Reading side chains on a minibinder for a stress-response barrel protein

The binder covers a helix, adjoining loops and nearby strands on its target, a stress-response A/B barrel domain-containing protein from Bacillota. This surface mixes hydrophobic side chains, charged groups and exposed backbone.

Target sequence: MLKYIVLFKFRDPEECLPTVIEKLHGMLGKIPEILSMETGADIWHNGARSYDLALTCTFKNLEAIAVYDKHPAHEEAREYIYAHRVDGKTVVYEIL

Starting binder, a helical chain of 81 residues: GPSFRELRNMFYNVLAQIRENAEATRRLRRQARRIERRMKRLARRNAKVPNSGTRRDKRLRRKAKRLIKKLIKILSKIDPF

The structures here are computed, and each verdict rests on a prediction about the interface, not on a measured affinity. Every round mutates the template, meaning the best design so far, and is judged against it. Mutations always refer to the binder.

1. How would Phe81Val change the interaction with the target? It is predicted to weaken it greatly. Phe81, in the binder's terminal loop, lies against target Val6, Phe8, Arg78, Ile81 and Tyr82, and its backbone hydrogen-bonds to target His74. With valine, no reliable binding arrangement emerges. Its short side chain probably cannot fill the space between strand and helix as the ring does. The starting design remains the template.

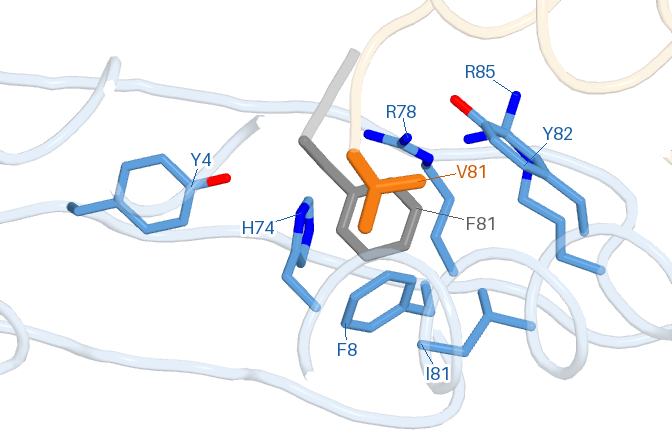
Phe81Val near target Phe8, His74, Ile81 and Tyr82, with the old side chain gray, the new one orange and target residues blue. Dashes in these pictures mark polar contacts in a single prediction; the text counts only contacts that most of the models share.

2. Is the variant with Ile72Phe and Leu75Ile likely to gain or lose affinity? It is predicted to lose a great deal. In the binder's third helix, Ile72 touches target Glu79 and Tyr82, and Leu75 meets the same tyrosine. The variant cannot be placed with confidence. Extra bulk at 72 or altered branching at 75 could spoil the fit, but the pair leaves the cause open.

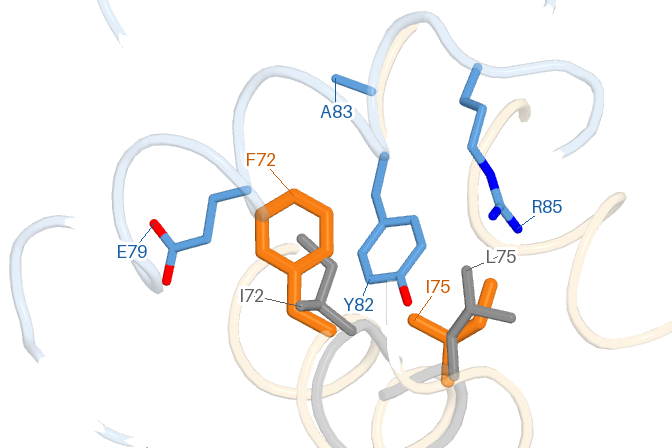
Ile72Phe and Leu75Ile beside target Glu79 and Tyr82.

3. What would you expect from Phe81Ile? Expect weaker binding. The ring's contacts with the target's strand and helix give way to an uncertain placement of the binder. Isoleucine is thoroughly hydrophobic, which suggests that this site also asks for reach or a flat shape.

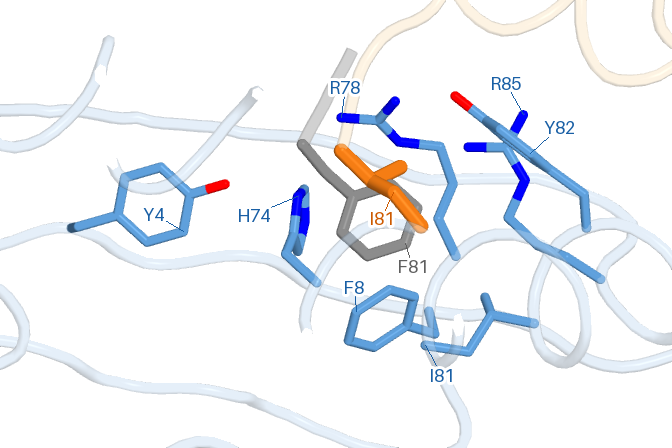
Phe81Ile among target Phe8, Arg78, Ile81 and Tyr82.

4. Do Leu28Gln and Ile72Asn together weaken or strengthen the binder's grip? They are predicted to strengthen it. Position 28, in the second helix, has no lasting target contact before or after. Asn72 still touches target Tyr82, while both it and binder Lys69 stop packing against target Glu79. Binder Asn13 and Val14 gain contacts with target Ala83 and Tyr82, respectively, and the backbone of binder Asp79 bonds to target Arg85. Less bulk at 72 may let the helices settle, though neither mutation is tested alone. Both enter the template.

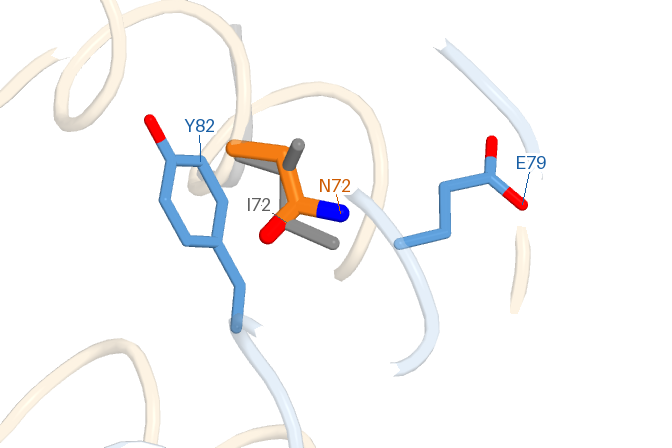
Ile72Asn beside target Glu79 and Tyr82.

5. How would Lys69Arg with Phe81Val alter the interaction? The prediction is a weaker one. Either residue at 69, in the third helix, only grazes target Glu79. Val81 touches target Phe8, Arg78, Ile81 and Tyr82, but loses the ring's contacts with Val6, Leu24, Leu55 and His74. Binder Asp79 also nears the similarly charged target Asp87. Lost hydrophobic packing is the likely cause, given round 1.

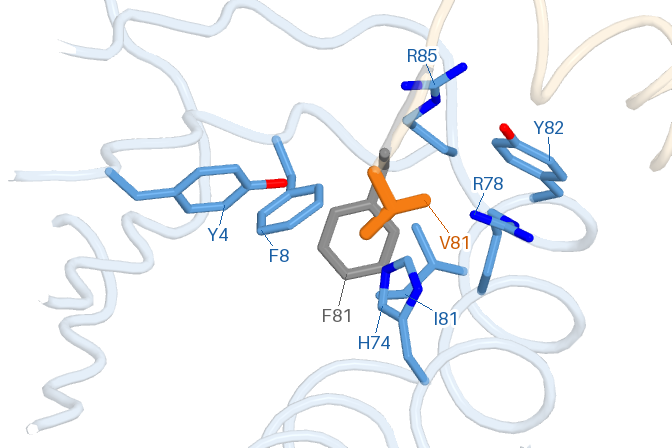
Phe81Val with target Tyr4, Phe8, Arg78 and Ile81.

6. Should affinity rise or fall with Asn13Met and Asn72Leu? It is predicted to fall sharply. Asn13, in the binder's first helix, hydrogen-bonds to target Arg11 and to the target backbone at Tyr82, Ala83 and Arg85, while binder Asn72 touches Tyr82. The variant has no dependable modelled position. Methionine cannot reproduce those bonds, although renewed bulk at 72 may also contribute.

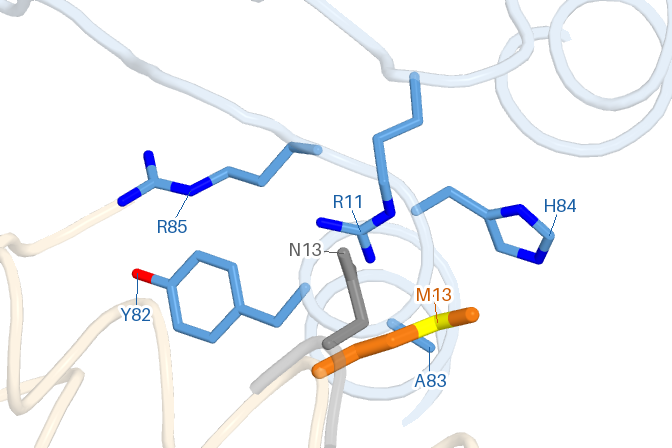
Asn13Met near target Arg11, Tyr82, Ala83 and Arg85.

7. What should happen if Gln17Lys is applied to the template? Expect much weaker binding. From the first helix, Gln17 hydrogen-bonds to target Arg85 and the backbone of Tyr82 and Arg85, and rests against Arg85 and Val86. No convincing complex emerges with lysine, plausibly because it cannot accept hydrogen bonds as an amide does and brings positive charge toward an arginine.

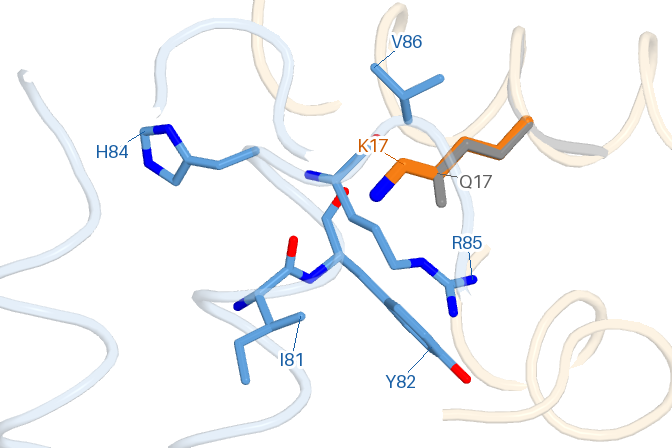
Gln17Lys laid onto the template's pose, near target Tyr82, Arg85 and Val86.

8. Does Gln17Tyr loosen or tighten the grip? It is predicted to loosen it. Tyrosine lies along target Arg85, Val86 and Asp87 and bonds to the backbone of Asp87, but glutamine's hydrogen bonds disappear. Binder Asn13 also loses its bonds to target Arg11 and the backbone of Tyr82 and Arg85. The ring seems to disturb a polar network shared by the two amides.

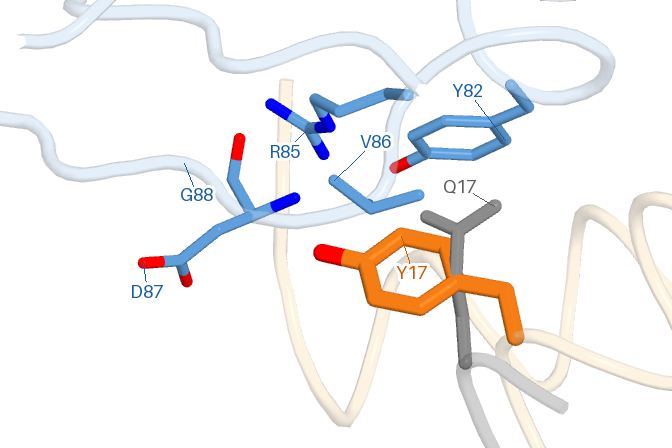
Gln17Tyr alongside target Arg85, Val86 and Asp87.

9. How would Phe81Tyr affect the interaction? It would weaken it, by prediction. The ring retains target Val6, Phe8, His74, Arg78 and Ile81 as neighbours but loses Leu24 and Leu55. Its backbone trades bonds to target His74, Arg78 and Tyr82 for one to Arg85. The added hydroxyl may be awkward to bury in this largely hydrophobic site.

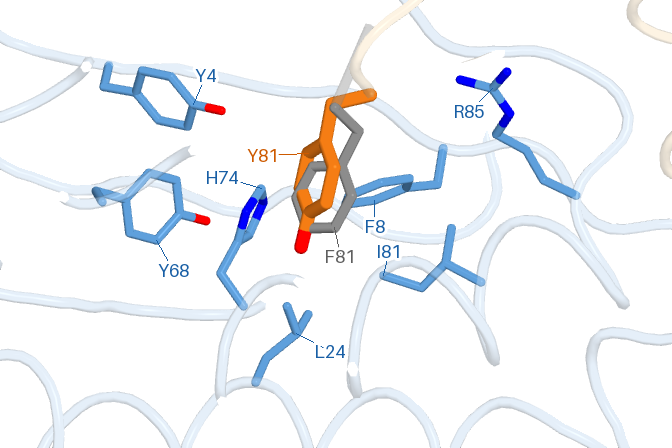
Phe81Tyr among target Phe8, Leu24, His74 and Ile81.

10. Is a binder carrying Val14Met and Phe81Val likely to gain or lose affinity? A large loss is predicted. Val14, in the first helix, touches target Tyr82, and Phe81 spans the hydrophobic site, but the variant has no trustworthy placement. Valine at 81 is already unfavorable alone in round 1, so this says little about methionine at 14.

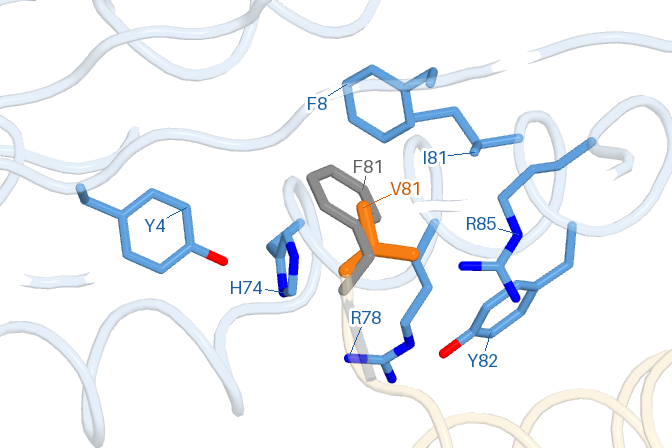
Phe81Val near target Phe8, His74 and Tyr82.

11. What would you expect of Asn13Leu combined with Gln17His? Expect far weaker binding. Both amides that bond to the target backbone around Tyr82 and Arg85 are replaced, and the binder's position becomes uncertain. Leucine's side chain cannot hydrogen-bond, and histidine presents its polar atoms in a different geometry, so either could contribute.

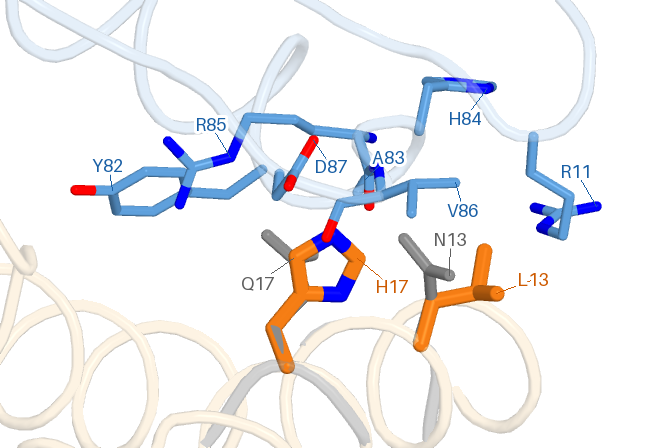
Asn13Leu and Gln17His laid onto the template's pose, near target Arg11, Tyr82 and Arg85.

12. Does Ala16Arg weaken or strengthen the hold on the target? It is predicted to strengthen it. Ala16, in the first helix, makes no persistent contact, whereas arginine reaches the target backbone at Arg85 and Val86. These new hydrogen bonds apparently outweigh its closeness to the positively charged target Arg11. The binder's own backbone bonds shift too: Ser76 gains one to target Tyr82, Asp79 loses one to target Arg85, and Phe81 exchanges target Arg78 for Tyr4. Arg16 joins the template.

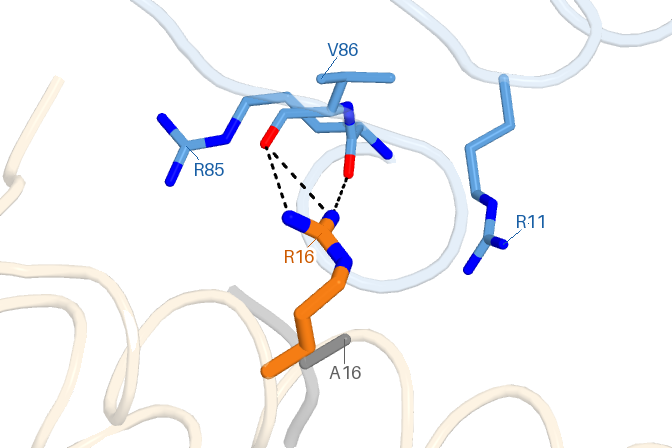
Ala16Arg with target Arg11, Arg85 and Val86.

13. How would Leu75Phe change the interaction? It is expected to weaken it. Leucine rests on target Tyr82, and phenylalanine keeps that contact while adding target Arg85. The backbone of binder Pro80 also gains a bond to target Arg78. These gains do not explain the result: more contact need not mean a better fit.

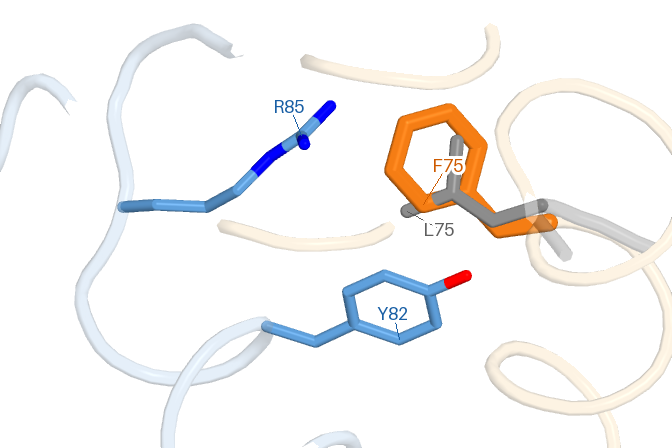
Leu75Phe beside target Tyr82 and Arg85.

14. With Arg16 in place, is Phe81Tyr likely to gain or lose affinity? It is again predicted to lose. Tyrosine now reaches target Leu24, but gives up the packing against target Tyr82 and the bond from its own backbone to target Tyr4. The details differ from round 9, yet both results fit a site that accommodates the hydroxyl poorly.

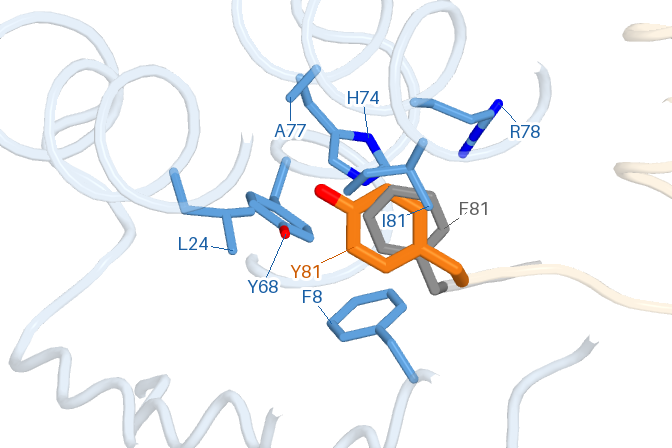
Phe81Tyr among target Phe8, Leu24, His74 and Arg78.

15. What would you anticipate from Asn13Lys? Expect much weaker binding. Asparagine links target Arg11 with the backbone of Tyr82, Ala83 and Arg85, and with lysine no credible arrangement is found. This mutation isolates position 13, suggesting that a long, positive side chain near target Arg11 cannot stand in for a compact amide.

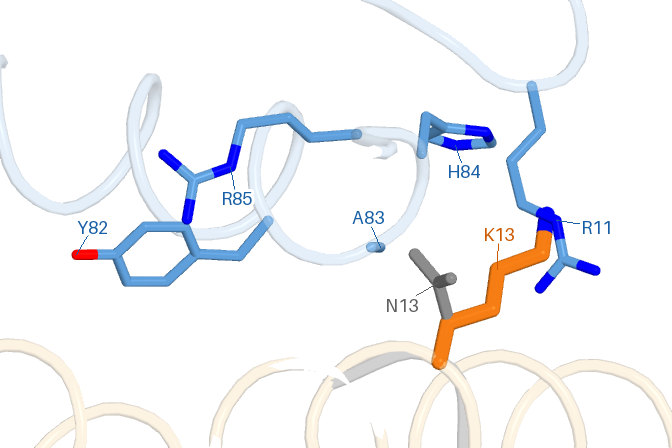
Asn13Lys laid onto the template's pose, near target Arg11, Ala83 and Arg85.

16. Does Leu75Tyr tighten or loosen the grip? It loosens it greatly in the prediction. Tyrosine touches target Tyr82 as leucine does, but binder Arg16 loses its bonds to the target backbone, and binder Asn13 loses its bond to Arg85 there. Binder Asp79 gains a backbone bond to target Arg85 yet approaches the negative target Asp87. The larger side chain may shift the binder enough to unseat its first helix.

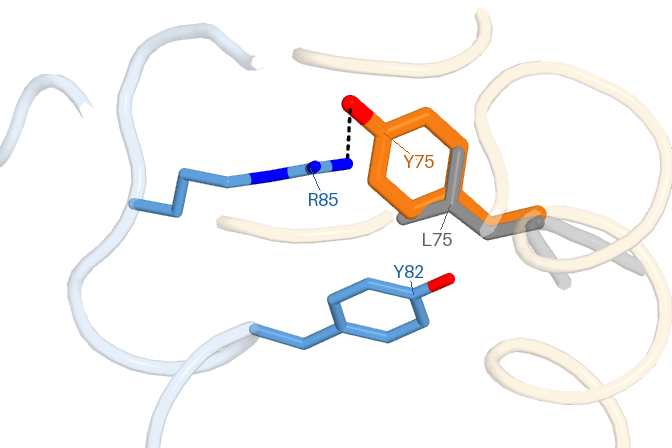
Leu75Tyr beside target Tyr82 and Arg85.

17. How would Thr54Ser affect the interaction? Predicted binding stays about the same. Neither residue makes sustained contact with the target from this binder loop, so removing a methyl group probably matters little. The template keeps threonine.

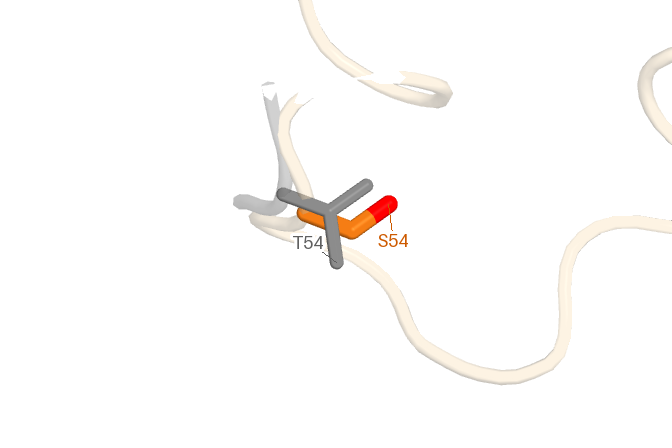
Thr54Ser, with no target residue close enough to be drawn.

18. Is the Asn72Ala variant likely to gain or lose affinity? It is predicted to gain. Position 72 trades its contact with target Tyr82 for one with Glu79. Binder Lys69 now settles against that glutamate, Val14 reaches target Ala83, and Arg16 no longer sits close to target Arg11, although binder Ser76 loses some contacts. A small side chain probably allows a snugger fit, consistent with round 4. Ala72 enters the template.

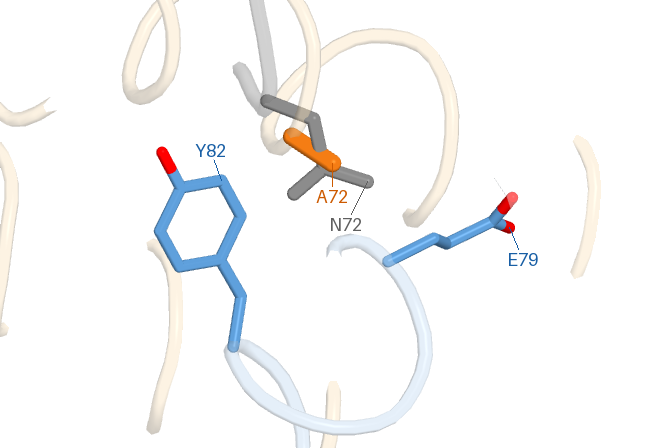
Asn72Ala beside target Glu79 and Tyr82.

19. What would you expect from Leu75Phe with alanine at 72? Expect weaker binding. Both side chains touch target Tyr82, and binder Ser76 gains contact with target Arg78, so the contacts offer no clear cause. Taken with rounds 13 and 16, the result suggests that an aromatic ring fits here less well than leucine.

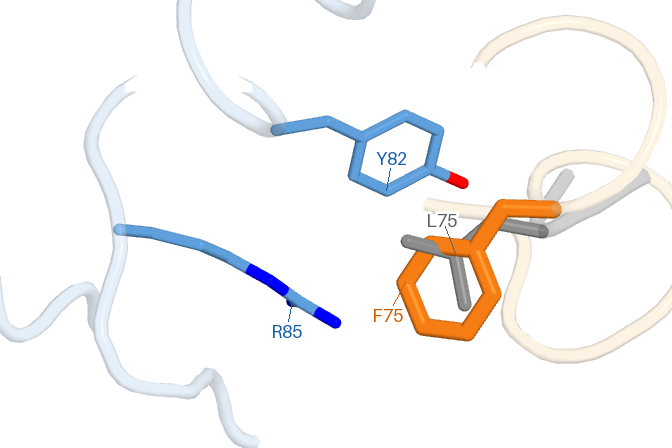
Leu75Phe with target Tyr82 and Arg85.

The best design overall is the template from round 18, which carries Ala16Arg, Leu28Gln and Ile72Ala relative to the start. It is predicted to bind far better than the starting design, and its interface is modelled with confidence.

Final sequence: GPSFRELRNMFYNVLRQIRENAEATRRQRRQARRIERRMKRLARRNAKVPNSGTRRDKRLRRKAKRLIKKLAKILSKIDPF

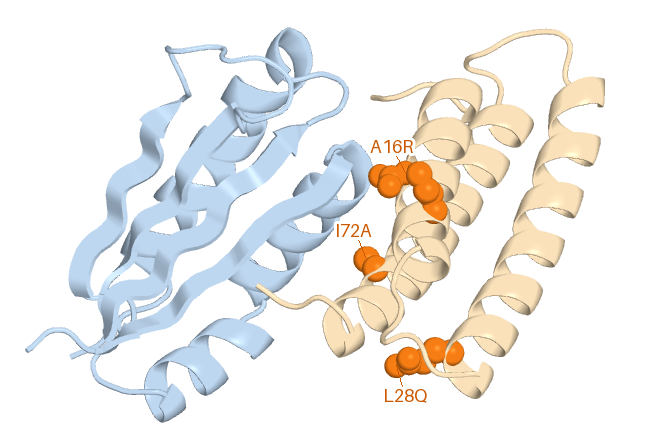
The whole final complex, with the target pale blue, the binder pale orange and side chains that differ from the start as orange spheres.

The predictions favor a binder whose first helix offers hydrogen bonds to the target backbone from Tyr82 to Val86, using asparagine at 13, glutamine at 17 and the long reach of arginine at 16. They also favor phenylalanine at binder position 81, set among target Val6, Phe8, Arg78, Ile81 and Tyr82. Against the target helix, modest side chains fare best: alanine at 72 and leucine at 75. Binder Met10, Val14 and Ser76 complete the packing around target Tyr82 and Ala83, while binder Lys69 and Asp79 form salt bridges with target Glu79 and Arg85, though none of these supporting positions is tested alone.

The predictions disfavor valine, isoleucine or tyrosine at 81, aromatic rings at 75, and probably bulk at 72. They also argue against giving up the amides at 13 and 17, especially for lysine beside the target's arginines.